Substitutions in a minibinder against a streptococcal transferase

The target is a hexapeptide repeat-containing transferase from Streptococcus.

Target sequence: MWVKDMFILGSGDQGLAVLSIYEGEVEGLVDIFEEGRFIGCKILDKTVLGGLKWFESLLLTLDRKPRAIVAFGDNFKREEIFCSYKNKVEYINVICNSARIFKHSFLGKGNFIGTNVTIQALVEIGDNNIINSGSIVSCNCKIGNNVNISPGVILSGNVKIDDNVFIGAGATVIHNVPENAVVVGTPGKIIKYRSV

Starting binder: SKEPKVKLLMQFTAINPDGEEEPVHGLARIPASEVTKENIKRTIAETAARMEKTLAKKGYSNLKYVSYRLADLPEGFKVR

Modelled complex:
């Protein structure tokens, strides 16, 4: 038995964002918290089919890896889920049709690229990132894994964003950002570091 | 553009390779016009047969049906 349609791992605001831009077929959403309060709820035209234990038990009965994306804003929880199913699902990118990705740029897997995002040339983007609506990633930028870039962010050329960084809405980032940093403002400034 | 389909979410139990009973789940899609009590029972039986083959390759045994639920019901839909 094989399920061709994509699973959205997460049933909150980021799950809605994925549903709203993904043009392929969605099987349904998975509640990534074990409380089960949202199971059976609809988000747009799709249902929260079960929790993670339900999803894991479903995977046992499938002949091929289903397609999935982790849809949760918090970097550490999103990373945890991504790593848990790395060898059990095929992680895909969800890219809005209005996003523009220039030639010679690389995108890993499990990334969300929102509305009107611009990714310029020679950009390298790893896995499991959120690059939200209206953001601009300038030439030669390098973005690691599990990064969350809020709407309207501008990364200047040759900026390196390390793993698990969060960049607040509207920030303009002109310097490299080390792992786990939280950056806000124009110009972007590190206001804290998140720890596991 | 696609024909409306109802999801059939099925719960079973099976014995894992360590000899312990655990829940396992199946999923099927049924066109809304074809959702009847008879077709649900047939779909459960067909799904169980396919799951049993897949689970046996992974060392599971003793697949047992527990329950089902429906999802993605069109507004006002009722099982015939």
């Amino acid at each position: 038995m094989w399920v061709k349609d994509m699973f959205i791992l997460g049933s909150g605001d980021q799950g809605l964002a994925v549903l709203s831009i993904y043009e392929g077929e969605v099987e349904g959403l998975v509640d990534i918290f074990e409380e089960g309060r949202f199971i059976g709820c609809k988000i747009l035209d799709k249902t929260v089919l079960g929790g993670l234990k339900w999803f894991e038990s479903l995977l046992l009965t499938l002949d091929r890896k289903p397609r999935a994306i982790v849809a949760f804003g918090d970097n550490f929880k999103r990373e945890e889920i991504f790593c848990s199913y790395k060898n059990k699902v095929e992680y895909i990118n969800v890219i809005c049709n209005s996003a523009r990705i220039f030639k010679h740029s690389f995108l890993g897997k499990g990334n969300f690229i929102g509305t009107n995002v611009t990714i310029q040339a020679l950009v390298e983007i790893g896995d499991n990132n959120i690059i939200n609506s209206g953001s601009i990633v300038s030439c030669n930028c390098k973005i690691g894994n599990n990064v969350n870039i809020s709407p309207g962010v501008i990364l200047s050329g040759n900026v390196k964003i390390d793993d698990n960084v969060f960049i607040g809405a509207g920030a303009t980032v002109i310097h490299n950002v080390p792992e786990n940093a939280v950056v806000v403002g124009t110009p972007g400034k590190i206001i804290k570091y998140r720890s596991v | 553009s696609k024909e409306p389909k109802v999801k059939l979410l099925m719960q079973f139990t099976a014995i894992n390779p360590d000899g312990e009973e655990e829940p396992v789940h199946g999923l099927a899609r049924i066109p809304a016009s074809e959702v009847t009590k008879e077709n649900i029972k047939r779909t459960i039986a067909e799904t169980a047969a396919r799951m049993e083959k897949t689970l046996a390759k992974k060392g599971y045994s003793n697949l047992k049906y527990v329950s089902y639920r429906l999802a993605d019901l069109p507004e006002g839909f009722k099982v015939r």

None of these binders has been made or tested, and all structures and outcomes are predictions.

Q: Binder Lys2 forms a salt bridge with target Glu25, and Arg69, on the binder's third strand, hydrogen-bonds to the backbone of target Leu49. Does K2Y/R69L improve complementarity at the interface?

A: No, predicted binding worsens, and the starting design remains the incumbent. Neither new residue holds a steady contact, and binder Asp72 loses backbone hydrogen bonding with target Thr47. Giving up polar links for nothing is the likely cost.

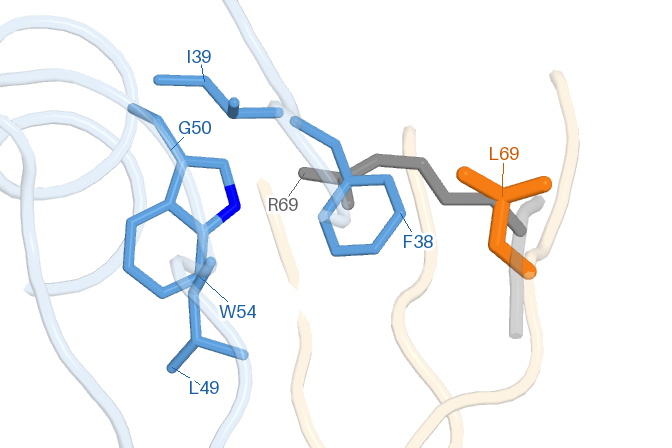
R69L near target Leu49 and Gly50, with the old side chain gray, the new one orange and target residues blue. These views use one predicted model apiece and draw its polar contacts as dashes; only those that persist from model to model count as bonds in the text.

Q: On the binder's helix, Met51 and Thr54 rest against target Thr61, and Thr54 hydrogen-bonds to target Asp63. Is binding lost with M51A/T54V?

A: No, predicted binding improves, and this mutant becomes the incumbent. Both new residues touch Thr61, and Val54 also meets Asp63. Binder Val24 now reaches target Leu60 and Thr61, while binder Pro23 gains a backbone hydrogen bond to target Ser57. Less bulk may let the surfaces settle closer, though neither substitution can be credited alone.

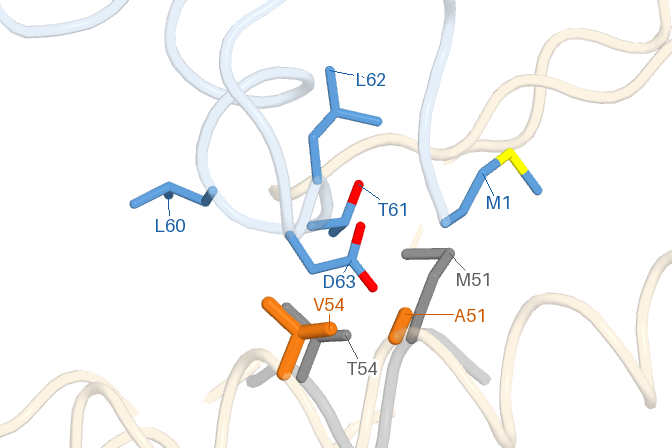
M51A/T54V beside target Leu60, Thr61 and Asp63.

Q: The binder's helical Leu55 lies against target Leu60 and Thr61, and its third-strand Ala71 against target Thr47. Is L55F/A71G predicted to bind more strongly?

A: No, it appears far weaker, and the incumbent stays. The mutant cannot be placed reliably, so we can only guess that the ring crowds the site or that glycine loosens the strand.

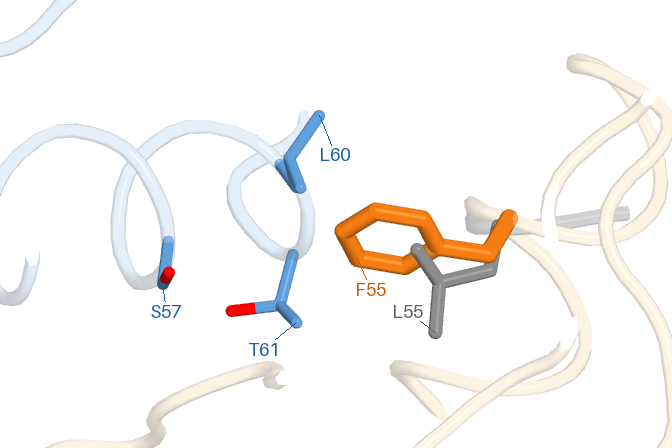
L55F laid onto the incumbent's pose, near target Leu60 and Thr61.

Q: His25, on the binder's second strand, touches target Trp54, Ser57 and Leu58, with backbone hydrogen bonds to Ser57 and Thr61. Binder Val54 meets target Thr61 and Asp63. Does H25L/V54Y leave binding unchanged?

A: No, predicted binding drops sharply, and no trustworthy complex emerges. Leucine may fit poorly where the flat histidine sat, or tyrosine may be too bulky.

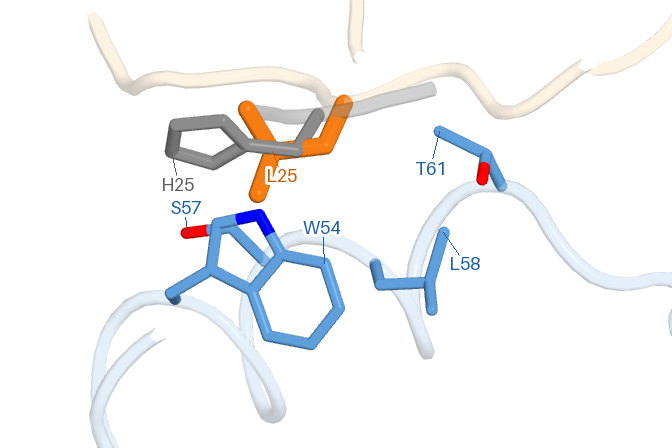
H25L beside target Trp54, Ser57 and Leu58.

Q: The binder's first-strand Leu9 touches target Leu49, and its second-strand Leu27 touches target Val3, Glu27 and Leu58. Does L9R/L27V improve the fit?

A: No, modelled binding is much worse, with the placement uncertain. This largely nonpolar patch probably suffers from receiving a charge, a shorter side chain, or both.

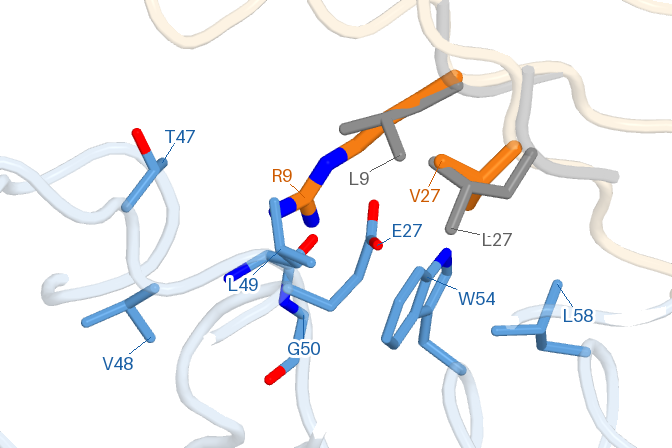
L9R/L27V overlaid on the incumbent's pose, near target Glu27, Leu49 and Leu58.

Q: Binder Lys7, on the first strand, touches target Leu49 and holds target Glu27 by a salt bridge and a hydrogen bond. Binder Leu9 and Leu27 cover the nonpolar patch, and loop residue Tyr60 meets target Leu60. Is binding lost with K7E/L9D/L27A/Y60M?

A: Yes, predicted binding declines steeply, leaving no dependable arrangement to inspect. Plausibly the new acids repel target Glu27, while removing both leucines strips away hydrophobic contact.

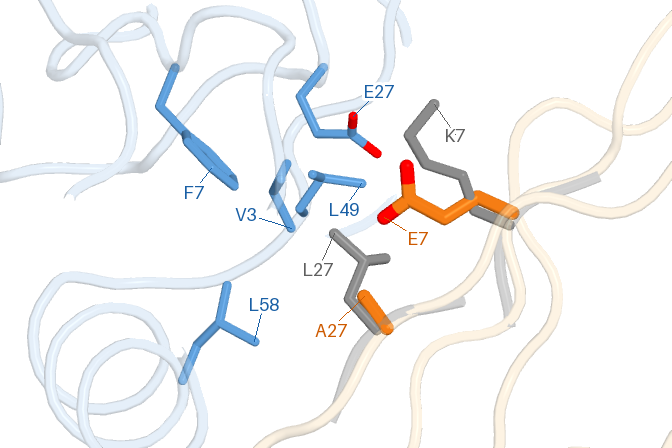
K7E and L27A laid onto the incumbent's pose, near target Val3, Glu27 and Leu49.

Q: The binder's second-strand Arg29 forms salt bridges with target Asp5 and Glu27. On its helix, Thr47 grazes target Met1 and Arg50 has no steady partner, while its Tyr60 touches target Leu60. Is R29I/T47M/R50M/Y60W predicted to bind more strongly?

A: No, it appears weaker. Ile29 pairs backbones with target Met1, Ile29 and both new methionines gather around target Trp2, and Trp60 keeps the Leu60 contact. These gains may not repay the lost salt bridges and the contacts shed elsewhere on the second strand.

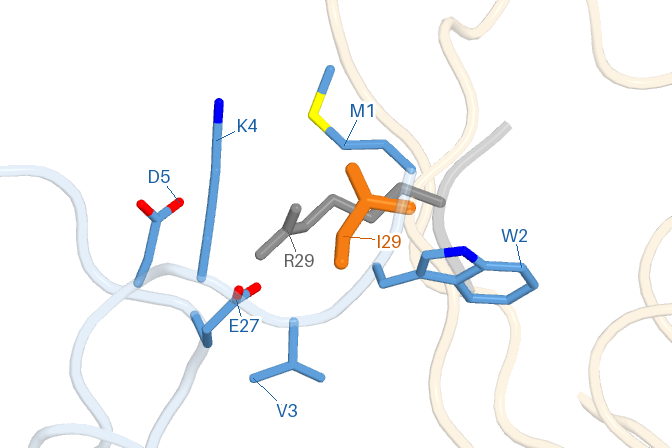
R29I beside target Met1, Trp2, Asp5 and Glu27.

Q: The binder's second-strand Val24 sits against target Leu60 and Thr61, and its Arg69 bonds to the target's Leu49 backbone. Does V24R/R69M leave binding unchanged?

A: No, computed binding falls a long way, and the binder's position becomes doubtful. Methionine cannot supply arginine's side-chain hydrogen bond, and a long, charged residue may suit Leu60 poorly.

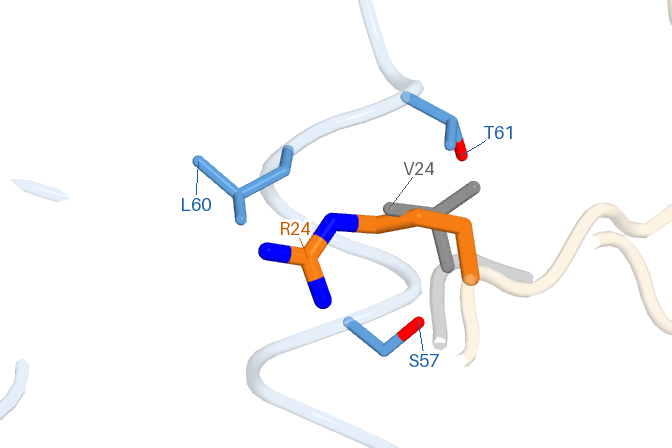
V24R near target Ser57, Leu60 and Thr61.

Q: Binder Pro23 bonds through backbone to target Ser57, His25 and Leu27 share target Leu58, and Val54 meets target Thr61 and Asp63. Does P23R/H25Y/L27I/V54K improve complementarity?

A: No, predicted binding worsens greatly. Arg23 keeps the backbone bond and Lys54 gains one to target Leu62, but Tyr25 loses Leu58, Ile27 loses target Val3, and binder Val24 disengages. The second strand seems to sit less snugly.

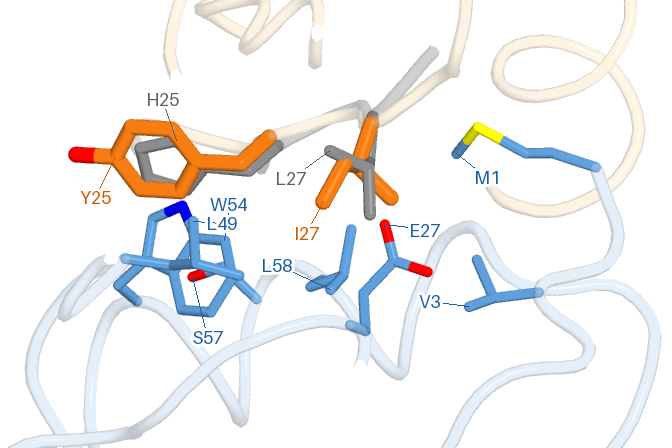
H25Y and L27I near target Val3, Trp54 and Leu58.

Q: Binder Leu9 and Arg69 engage target Leu49, Arg29 pairs with target Asp5 and Glu27, and loop residue Asp72 hydrogen-bonds to target Thr47. Is binding lost with L9W/R29H/R69V/D72N?

A: Yes, a large decline is predicted, with no credible binding geometry. Tryptophan may overfill the space by Leu49 just as the polar links of both arginines are removed.

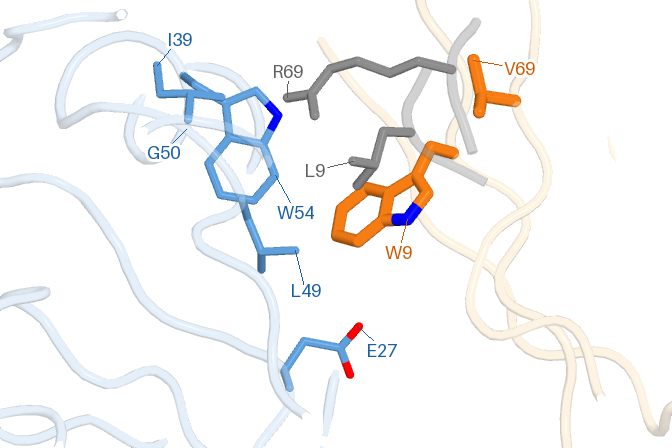
L9W and R69V around target Leu49, Gly50 and Trp54.

Q: Binder Arg50 has no lasting contact, whereas binder Tyr60 leans on target Leu60. Is R50F/Y60V predicted to bind more strongly?

A: No, it appears much weaker. Phe50 reaches target Met1 and Asp63, but Val60 no longer holds Leu60, and binder Val24 and Leu55 both lose target Thr61. Packing around Leu60 and Thr61 probably matters more than the added contacts.

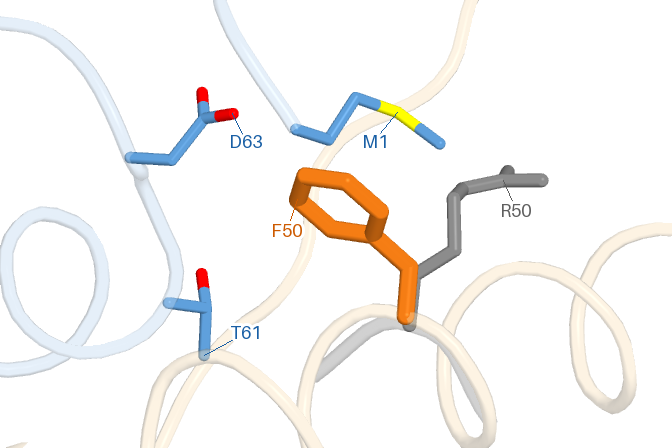
R50F near target Met1, Thr61 and Asp63.

Q: In the binder, Lys7 pairs with target Glu27, His25 lies by target Trp54 and Leu58, Val54 meets target Thr61, and Arg69 bonds to target Leu49. Does K7L/H25F/V54L/R69A leave binding unchanged?

A: No, predicted binding goes far down. Leu54 adds target Leu62, but Leu7 makes only glancing contact, Phe25 loses Leu58, and Ala69 and Val24 let go of the target. Positions 25 and 69 are plausible culprits, since every mutant altering either has fared worse.

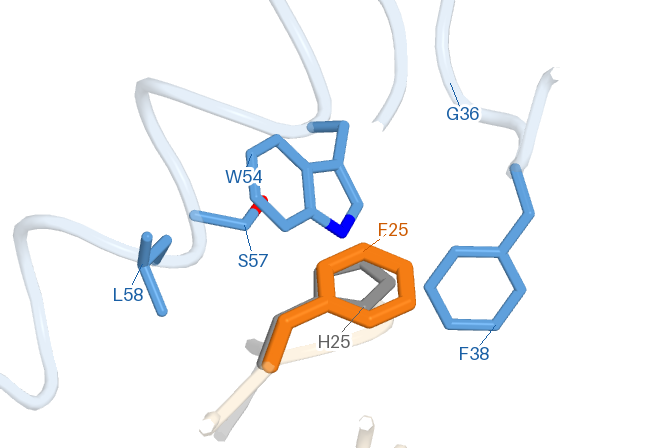
H25F beside target Trp54, Ser57 and Leu58.

Q: Binder Leu27 nestles against target Val3, Glu27 and Leu58, and binder Leu55 against target Leu60 and Thr61. Does L27K/L55V improve the fit?

A: No, expected binding is far worse, and the mutant has no convincing placement. Lysine probably buries a charge despite the nearby Glu27, and valine may fall short of its partners.

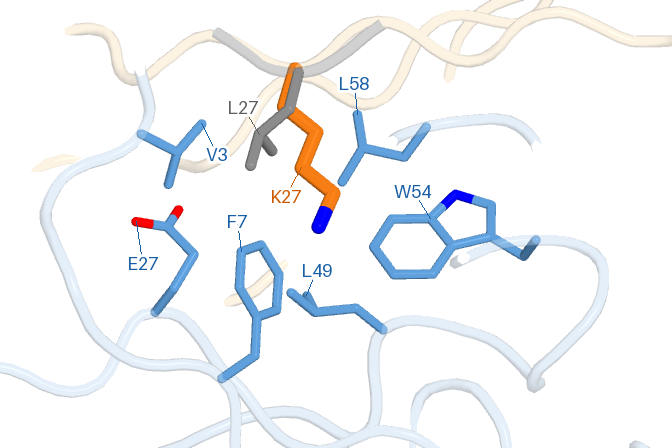
L27K overlaid on the incumbent's pose, among target Val3, Phe7, Glu27 and Leu58.

Q: The incumbent is still M51A/T54V. Its Lys7 bridges to target Glu27, its loop residue Leu73 brushes target Lys42, and its second-strand Glu20 and helical Lys57 lack steady partners. Is binding lost with K7S/E20K/K57R/L73V?

A: No, a gain is predicted, and this mutant becomes the incumbent. Ser7, Arg57 and Val73 only skim target Glu27, Asp63 and Lys42 respectively, and Lys20 stays free. Binder Leu27 gains target Leu49 and binder His25 a hydrogen bond to target Ser57, although binder Arg29 loses its bridge to target Asp5. Serine may make room for its neighbors, but the contacts do not clearly explain the gain.

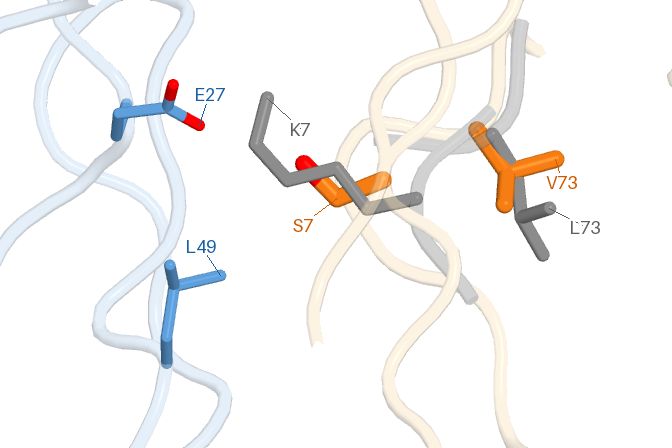
K7S and L73V, with target Glu27 and Leu49.

Q: Binder loop residues Lys2 and Phe77 have no steady contact in this incumbent. Is K2R/F77V predicted to bind more strongly?

A: No, it appears comparable, so the incumbent stays. Arg2 forms a salt bridge with target Glu25, and Val77 remains unengaged. An ion pair on a flexible end probably adds little, since water competes for both charges.

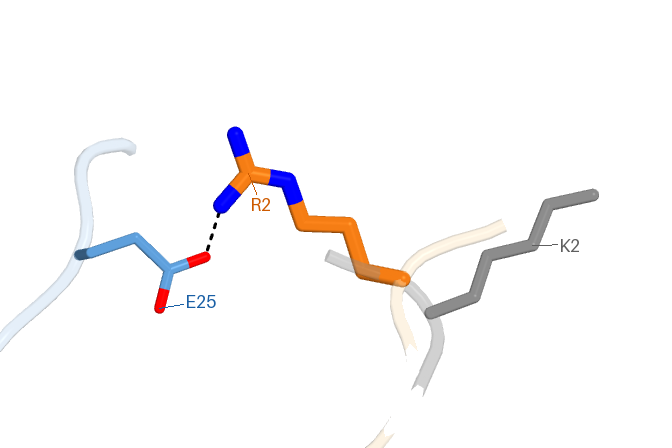
K2R beside target Glu25.

The best design overall carries K7S/E20K/M51A/T54V/K57R/L73V. It is predicted to bind far better than the start, with a confidently modelled interface.

Final binder: SKEPKVSLLMQFTAINPDGKEEPVHGLARIPASEVTKENIKRTIAETAARAEKVLARKGYSNLKYVSYRLADVPEGFKVR

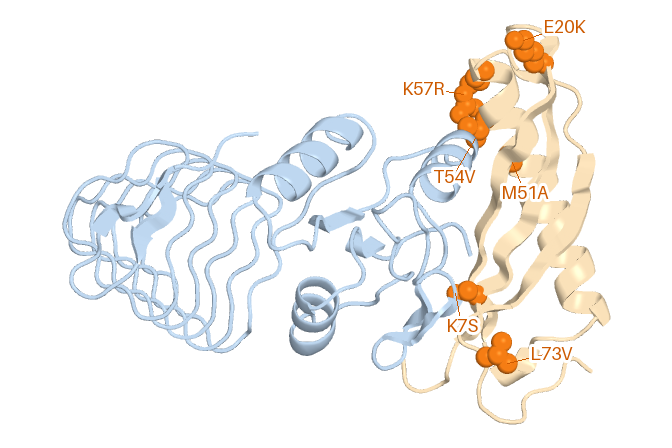
The final complex, with the target pale blue, the binder pale orange and side chains that differ from the start as orange spheres.

The predictions favor a binder that covers two mostly nonpolar areas of this target. Binder Leu9 and Leu27 serve the patch formed by target Val3, Phe7, Leu49, Trp54 and Leu58. Around target Leu60 and Thr61, the preferred binder residues are compact Val24, Ala51 and Val54, backed by Leu55 and the aromatic Tyr60. Binder His25 links the two areas through packing and hydrogen bonds, while binder Arg69 and Asp72 supply hydrogen bonds to target Leu49 and Thr47, and binder Arg29 lies against target Glu27.

The predictions disfavor mutants that put charge at binder positions 9, 24 or 27, enlarge Val54, shorten Tyr60, or replace His25, Arg29, Leu55 or Arg69. These substitutions all come in groups, so each preference is an inference. Taken together, they favor preserving the central fit over adding contacts at the rim.